Q: What are we starting from?

A: The target is ribonuclease HI from Enterococcaceae: MQNERIVTVVLKIYIDASTKGNPGPSGGGFMIIGEGLYVQKSFPFTQKLTNHQAEFSVLSSLLDYLLEENLVEHTITVHTDSKVVAQAIAKKFTKNSAFDSLVEEILIKFALFPLLFLKWIPESQNKGADHLARQGLAKALKL

The starting design is a 67-residue minibinder: MSYLLEEFIDVAEILIDHYQEVQAALADGEHPPTDEDIADYALKFYRLIAQLEELGEELIEAIREAQ

The predicted pose of the binder on its target:
């Protein structure tokens, strides 16, 4: 019975943000890769953000996208090159109170996913998401 | 067939990464995990292991059907 219904698709996700200035116009990007699934998104933010605010905001935007698309029950690994984001989510804590609202928002969304993981990777391994984030920034500069 | 083996390997890698994350959290003397954090770690271990068992069974069954 359960063998026929449950072959869980693994999703590998990469996120990045790009800002001009700190704070400044910002864009985000993510790519979702899985069996029979390949999604690339780039998008502007309407508000000026600091570098780290943008990085947290891209993660929050990704989680909204996954919820809207019903991509919740998969085994999901999200890759970020931001140590600040990875550490804050792993520890459920940040030393900088400026991020408290963003971290709380993200943790609430994380709890909706049975098998969602966040993993830090070097910037050199995140070039695809970086490209999408720069496209998002270009869109933000035209607003 | 090959997607089942690839997914099995991917889940195994995630299990290894989760183990390493838990080891790092337990070593952190400044922000030790709460009891709820530990329960969550254990639940994710259980779920990943169950997933490997299901994928393994699917893979074996697929091989048998090809005979």
């Amino acid at each position: 019975m359960q063998n026929e219904r449950i072959v869980t698709v693994v999703l590998k996700i990469y996120i990045d943000a790009s800002t001009k200035g700190n704070p400044g116009p910002s864009g985000g990007g993510f790519m979702i890769i899985g069996e029979g699934l390949y999604v690339q998104k780039s998008f502007p933010f309407t508000q000026k953000l600091t570098n780290h605010q943008a990085e947290f905001s891209v993660l929050s935007s990704l989680l909204d996208y996954l919820l809207e698309e019903n991509l919740v029950e998969h085994t999901i690994t999200v890759h970020t090159d931001s140590k600040v984001v990875a550490q804050a989510i792993a520890k459920k804590f940040t030393k900088n109170s400026a991020f408290d609202s963003l971290v709380e928002e993200i943790l609430i969304k994380f709890a909706l996913f049975p098998l969602l993981f966040l993993k830090w990777i070097p910037e050199s391994q995140n070039k695809g998401a970086d490209h999408l984030a720069r496209q998002g920034l270009a869109k933000a500069l035209k607003l | 067939m090959s997607y089942l083996l690839e997914e099995f390997i991917d889940v195994a890698e995630i299990l290894i990464d989760h183990y390493q994350e838990v080891q790092a959290a337990l070593a952190d003397g400044e922000h030790p995990p709460t009891d709820e954090d530990i329960a969550d770690y254990a639940l994710k271990f259980y779920r990943l292991i169950a997933q490997l068992e299901e994928l393994g069974e699917e893979l074996i069954e697929a091989i048998r059907e090809a005979q």

Every structure and binding call here comes from prediction, and nothing is measured.

Q: How does the binder sit?

A: Two helices lie against target strands and loops, around Val10, Leu115 and Phe117. Binder aspartates 10, 17, 28 and 37 form salt bridges with target Lys12, Lys119, Lys91 and Lys92, respectively. Each mutant is compared with the reference, the best design so far. Swapped residues are always the binder's, and the residues they touch are the target's.

Q: The first mutant takes aspartate 10 to phenylalanine, glutamate 13 to asparagine, lysine 44 to asparagine and glutamate 57 to proline. Asp10 touches Val10 and Lys12, Glu13 grazes Lys119, Lys44 lies on Leu115 and Phe117, and Glu57 has no steady partner. What happens to the complex's strength?

A: It is predicted to fall sharply, with no reliable pose. Proline may disrupt the second helix, but any of the four could contribute.

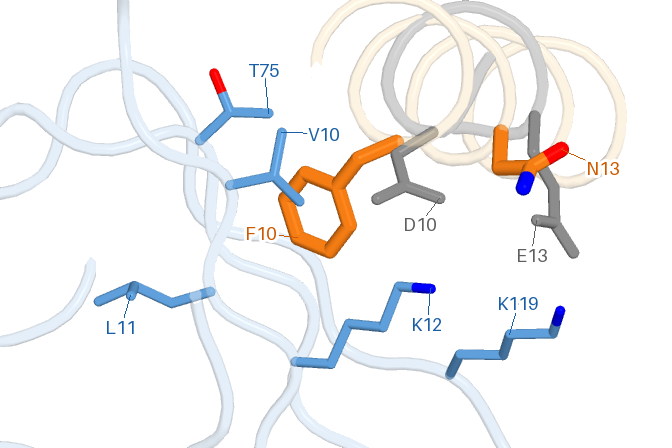
Aspartate 10 to phenylalanine and glutamate 13 to asparagine, overlaid on the reference pose near target Val10, Lys12 and Lys119, with old side chains gray, new ones orange and target residues blue. Here and below, any dashes link polar atoms that lie close in one sampled model; only those that persist from model to model count as bonds in the text.

Q: Are tyrosine 3 to methionine and lysine 44 to alanine likely to strengthen binding? Tyr3 rests on Glu35, Lys44 on Leu115 and Phe117.

A: No, they probably weaken it. Met3 finds no steady partner, Ala44 keeps only Phe117, and binder Asp10 stops packing on Lys12. Both new residues seem to cover less surface.

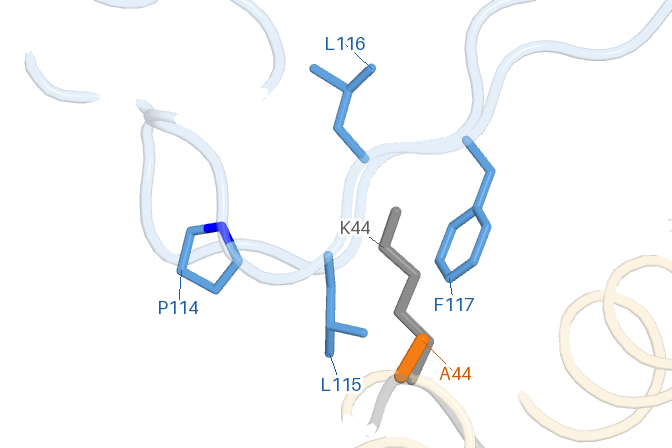
Lysine 44 to alanine, near target Leu115 and Phe117.

Q: Are aspartate 17 to leucine and leucine 55 to phenylalanine bad news? Asp17 pairs with Lys119; Leu55 has no regular contact.

A: Yes, predicted binding drops. Leu17 still touches Lys119 but cannot form the salt bridge, a loss that Phe55's brush with Val7 and Thr8 probably cannot repay.

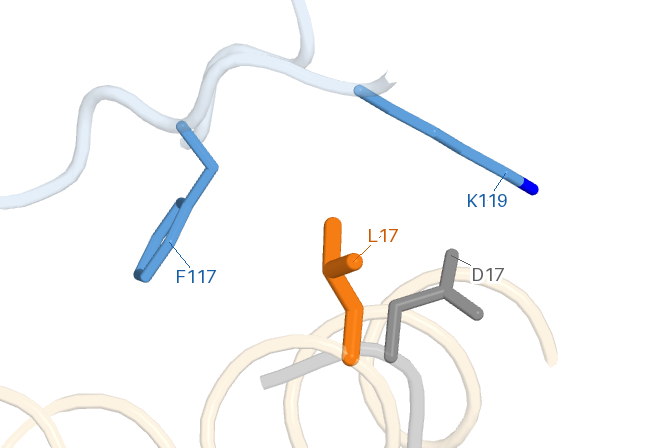
Aspartate 17 to leucine, near target Phe117 and Lys119.

Q: How is binding affected by glutamate 7 to phenylalanine, aspartate 17 to tryptophan, aspartate 28 to tyrosine and glutamate 58 to glutamine? Glu7 touches Val9, the aspartates pair with Lys119 and Lys91, and Glu58 is free.

A: Negatively, in the prediction. Phe7 shifts to Glu35, Trp17 spreads over Phe117, Leu118 and Lys119, Tyr28 disengages, and Gln58 grazes Arg5 and Ile6. Losing two salt bridges may outweigh the added packing, although binder Glu30 picks up Lys91.

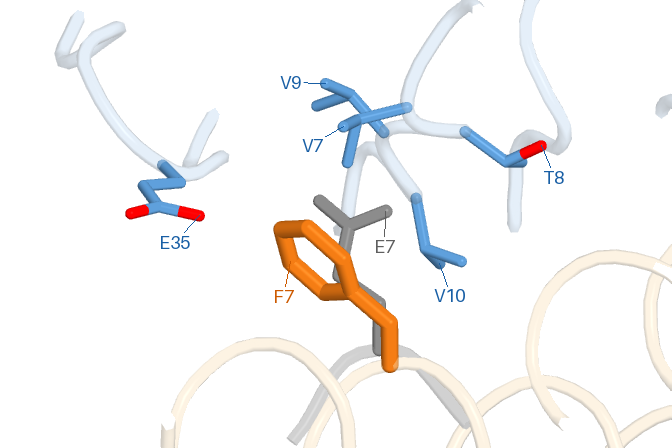
Glutamate 7 to phenylalanine, near target Val9 and Glu35.

Q: Do tyrosine 3 to phenylalanine and glutamate 7 to glutamine cost any binding? The old residues touch Glu35 and Val9, respectively.

A: No, predicted binding improves, and this becomes the reference. Phe3 stays on Glu35, while Gln7 hydrogen-bonds to Val10's backbone. An amide can donate a hydrogen bond where a carboxylate cannot, which may help, though the swaps share the credit.

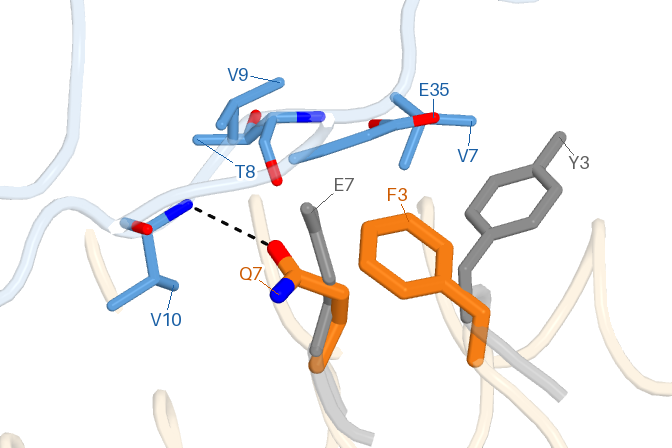
Glutamate 7 to glutamine and tyrosine 3 to phenylalanine, near target Val9, Val10 and Glu35.

Q: Next come glutamate 6 to arginine, aspartate 10 to leucine, isoleucine 14 to valine and glutamine 51 to leucine. Glu6 lacks a steady partner, Asp10 touches Val10 and pairs with Lys12, Ile14 meets Phe117, and Gln51 hydrogen-bonds to Thr75. What do they do to the complex?

A: They strengthen it in the model, and all four carry forward. Arg6 forms a salt bridge with Glu35, Leu10 packs on Val10, Val14 meets Thr75 and Phe117, and Leu51 grazes Ile6, Thr75 and Leu115. Binder Phe3 also reaches Val9. Complementary charge and hydrophobic packing plausibly outweigh the polar bonds surrendered.

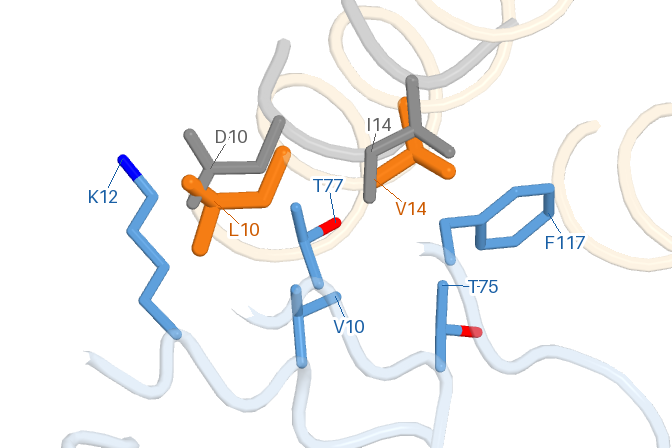
Isoleucine 14 to valine and aspartate 10 to leucine, near target Val10, Thr75 and Phe117.

Q: Are glutamate 13 to aspartate and arginine 47 to leucine likely to strengthen binding? Glu13 now pairs with Lys12; Arg47 lies on Pro114 and Leu115, hydrogen-bonding to Pro114's backbone.

A: No, they probably weaken it greatly. Asp13 seems too short for Lys12, and Leu47 keeps only Leu115. Binder Gln7's hydrogen bond and Phe3's contact with Val9 also vanish.

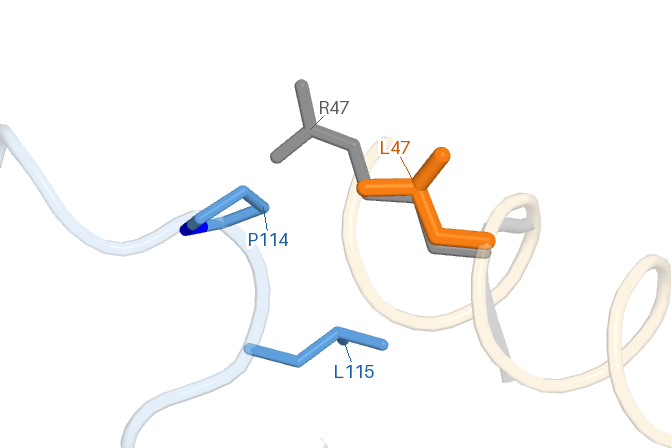
Arginine 47 to leucine, near target Pro114 and Leu115.

Q: Are valine 14 to serine and leucine 51 to glutamate bad news? Val14 sits on Thr75 and Phe117; Leu51 skims Ile6, Thr75 and Leu115.

A: Yes, very bad for predicted binding, and no convincing pose emerges. Both put polar groups against a largely hydrophobic surface, where shedding water is probably costly.

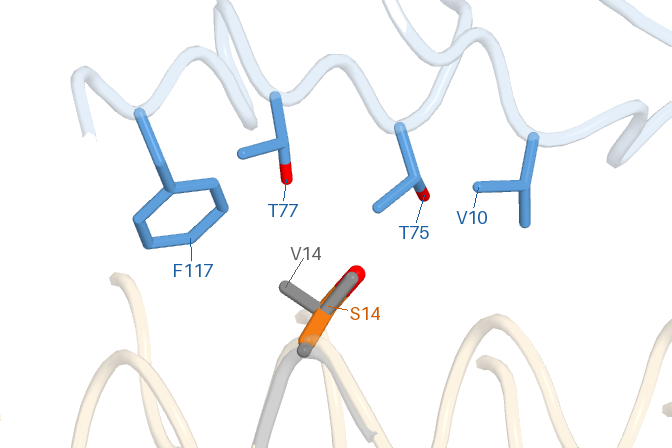
Valine 14 to serine, overlaid on the reference pose near target Thr75 and Phe117.

Q: How does binding respond to glutamine 7 to methionine, leucine 48 to methionine, leucine 55 to tyrosine and glutamate 61 to tryptophan? Gln7 holds Val9 and Val10's backbone, Leu48 covers Leu115 and Phe117, Leu55 touches Ile6, and Glu61 is free.

A: Very negatively, as modelled. Met7 moves to Glu35, Met48 keeps both partners, Tyr55 hydrogen-bonds to Thr8's backbone, and Trp61 stays unengaged. Losing Gln7's hydrogen bond may matter, and binder His31 also leaves Phe93.

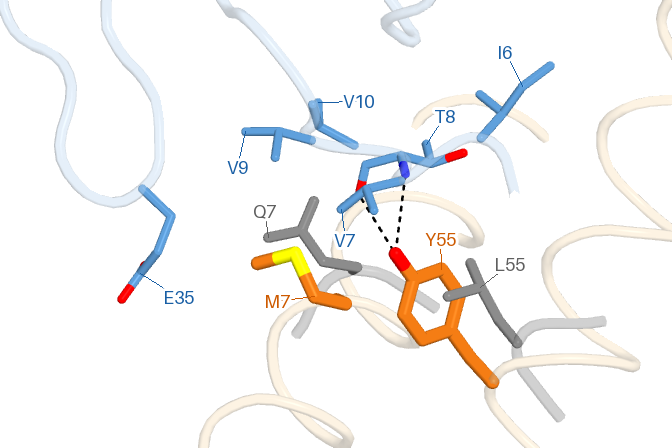
Glutamine 7 to methionine and leucine 55 to tyrosine, near target Ile6, Thr8, Val10 and Glu35.

Q: Is there a cost to phenylalanine 3 to tyrosine, glutamine 7 to tyrosine, aspartate 28 to glutamate and arginine 47 to phenylalanine? Phe3 touches Val9 and Glu35, Asp28 pairs with Lys91, and Gln7 and Arg47 bond to target backbone.

A: Yes, much predicted binding is lost, with no dependable pose. Replacing both backbone-bonding residues with rings is a plausible cause.

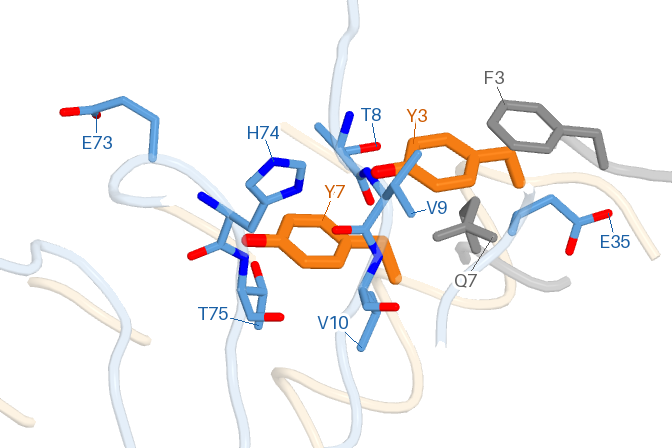
Glutamine 7 to tyrosine and phenylalanine 3 to tyrosine, overlaid on the reference pose near target Val9, Val10 and Glu35.

Q: What do aspartate 17 to alanine, leucine 48 to arginine, glutamate 61 to glutamine and glutamate 65 to valine do to the complex? Asp17 pairs with Lys119, Leu48 covers Leu115 and Phe117, and neither glutamate holds a contact.

A: They are predicted to weaken it severely, leaving its arrangement uncertain. Ala17 cannot make a salt bridge, and Arg48 would likely push charge into a hydrophobic patch.

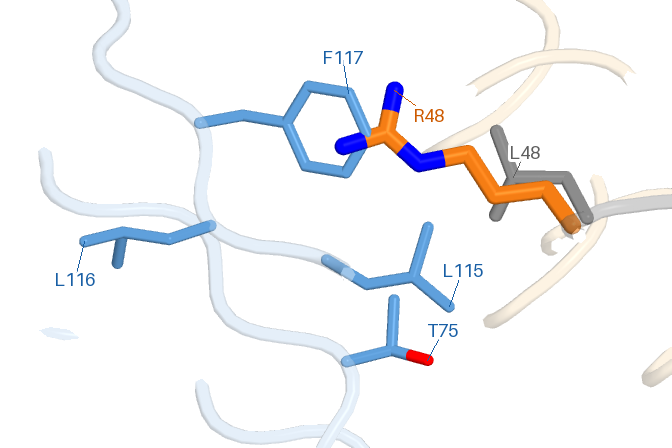
Leucine 48 to arginine, overlaid on the reference pose near target Leu115 and Phe117.

Q: Take phenylalanine 3 to glutamate, glutamine 7 to serine, aspartate 28 to phenylalanine and leucine 48 to valine. The old residues engage Val9 and Glu35, Val9 and Val10, Lys91, and Leu115 and Phe117, respectively. Is stronger binding likely?

A: No, far weaker is expected, with no trustworthy pose. Glu3 may repel Glu35, Phe28 has no charge for Lys91, and Ser7 and Val48 may fall short of their partners.

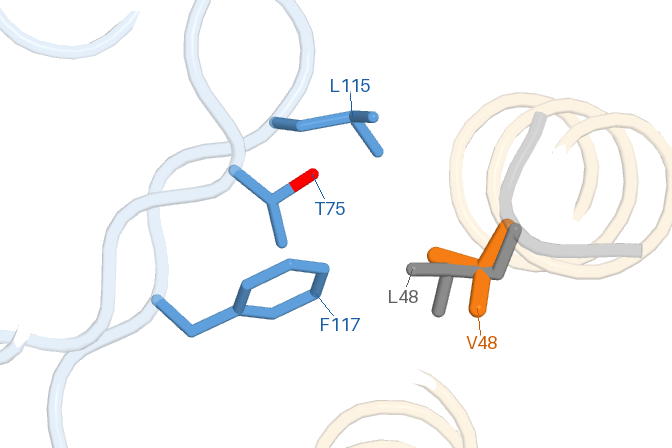
Leucine 48 to valine, near target Leu115 and Phe117.

Q: Are valine 11 to isoleucine, glutamate 13 to tyrosine, aspartate 17 to glutamate and glutamate 54 to isoleucine bad news? Val11 grazes Val10, Glu13 and Asp17 pair with Lys12 and Lys119, and Glu54 touches Ile6.

A: Yes, predicted binding falls steeply, and the binder has no clear placement. Losing the Lys12 salt bridge is one suspect among several.

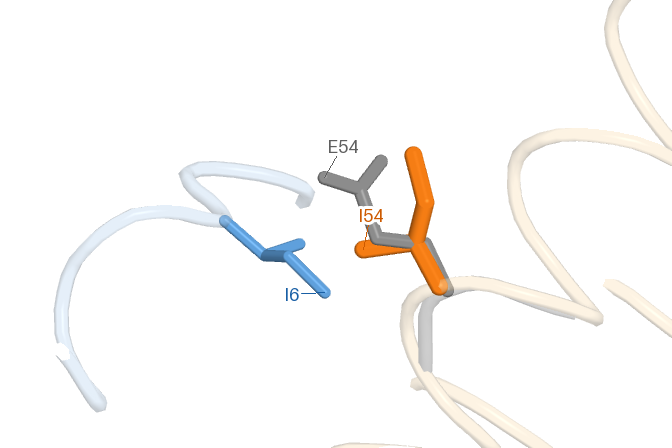
Glutamate 54 to isoleucine, overlaid on the reference pose near target Ile6.

Q: How is binding affected by leucine 10 to isoleucine and glutamate 54 to alanine? The old residues touch Val10 and Ile6, respectively.

A: Very negatively, the prediction says. Ile10 touches Val10 and Lys12, while Ala54 loses Ile6. These modest contact changes do not explain so large a drop.

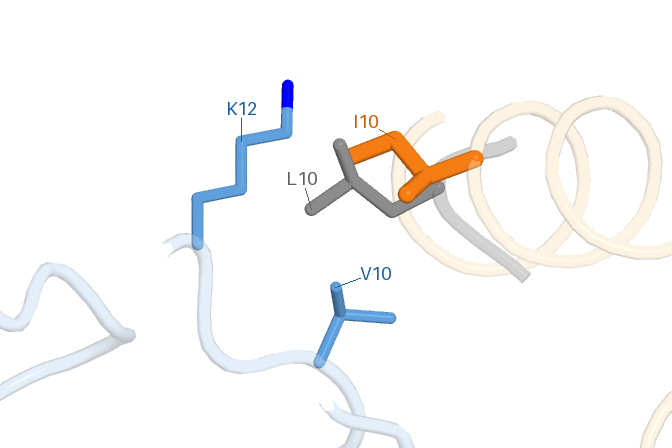
Leucine 10 to isoleucine, near target Val10 and Lys12.

Q: Do histidine 31 to tyrosine and alanine 42 to glycine cost anything? His31 rests on Phe93; Ala42 has no steady partner.

A: No, predicted binding holds about level, and the reference stays. Tyr31 touches Lys91, Phe93 and Lys95, hydrogen-bonding to the last. Gly42 remains unengaged and might offset a gain by loosening its helix.

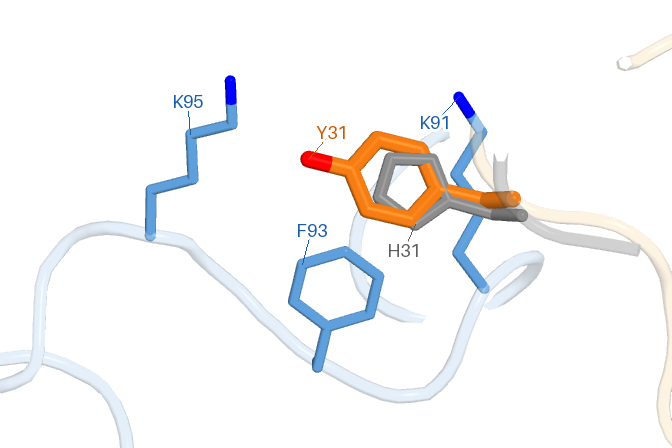
Histidine 31 to tyrosine, near target Lys91, Phe93 and Lys95.

Q: What do valine 14 to leucine and glutamate 61 to methionine do to the complex's strength? Val14 meets Thr75 and Phe117; Glu61 is free.

A: They reduce it greatly in the model. Leu14 keeps Phe117 but trades Thr75 for Thr77, and binder Glu58 reaches Arg5. Met61 stays unengaged, so leucine's shape may fit poorly where valine and isoleucine are accommodated.

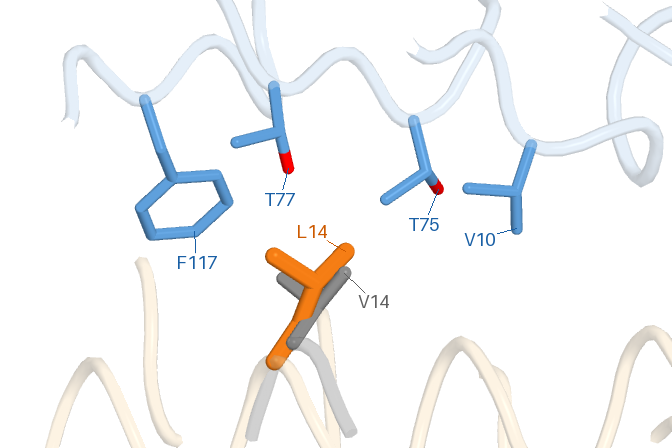
Valine 14 to leucine, near target Thr75, Thr77 and Phe117.

Q: Are leucine 10 to tyrosine and lysine 44 to glutamate likely to strengthen binding? Leu10 touches Val10, and Lys44 lies across Leu115 and Phe117.

A: No, they probably weaken it drastically, and no firm pose appears. Tyrosine may crowd the strand, while glutamate lacks lysine's long hydrocarbon stretch for packing.

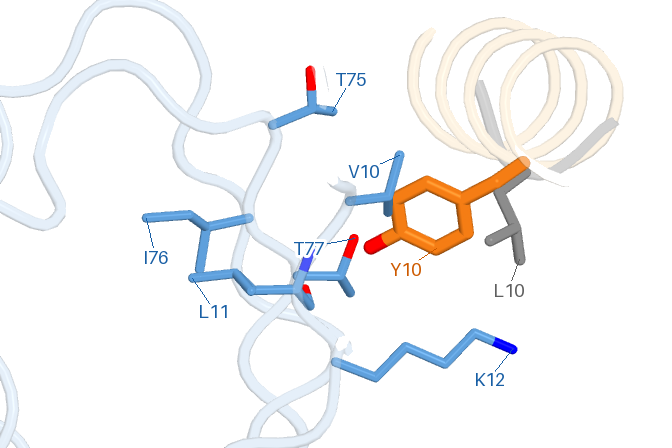
Leucine 10 to tyrosine, overlaid on the reference pose near target Val10 and Lys12.

Q: Are arginine 6 to tyrosine, leucine 10 to tryptophan, aspartate 37 to glutamate and leucine 48 to tryptophan bad news? Arg6 pairs with Glu35 and Asp37 with Lys92; Leu10 touches Val10, and Leu48 covers Leu115 and Phe117.

A: Yes, predicted binding is far worse, without a credible pose. The tryptophans probably overfill the interface, and Tyr6 gives up a salt bridge.

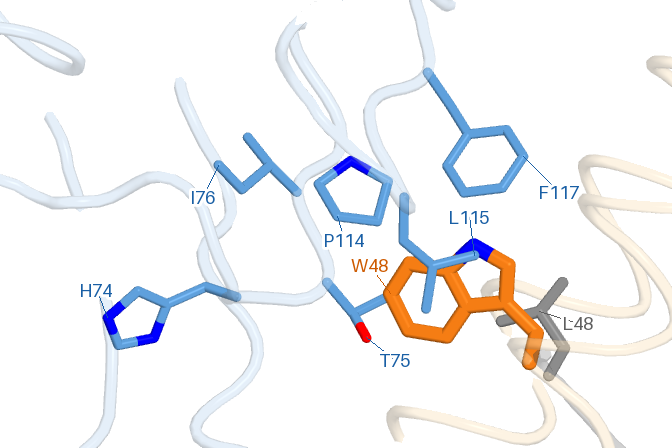
Leucine 48 to tryptophan, overlaid on the reference pose near target Leu115 and Phe117.

Q: Which design comes out best?

A: The one carrying Phe3, Arg6, Gln7, Leu10, Val14 and Leu51, with a confidently modelled interface and far better predicted binding than the start: MSFLLRQFILVAEVLIDHYQEVQAALADGEHPPTDEDIADYALKFYRLIALLEELGEELIEAIREAQ

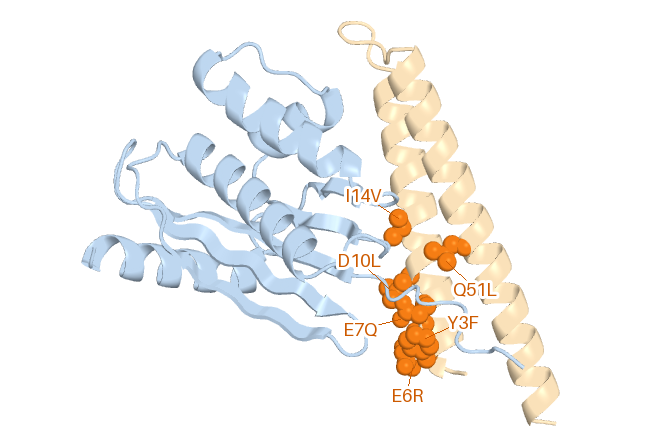
The final complex, with the target pale blue, the binder pale orange and side chains that differ from the start as orange spheres.

Q: What does this target want from a binder?

A: The predictions favor modestly sized hydrophobic residues in the middle: binder Leu10 on target Val10, Val14 on Thr75 and Phe117, and Leu48 on Leu115 and Phe117, flanked by His18 and the long Lys44. Binder Phe3 covers target Val9 and Glu35, while Glu54 and Leu55 rest on Ile6.

Around these, they favor binder Gln7 and Arg47 for hydrogen bonds to target backbone, Arg6 opposite Glu35, and acids at 13, 17, 28 and 37 facing target lysines.

They disfavor large rings at binder positions 10 and 48, polar or charged groups at 14 and 48, and giving up the backbone bonds or those salt bridges. Every mutant combines swaps, so each single-position preference remains an inference.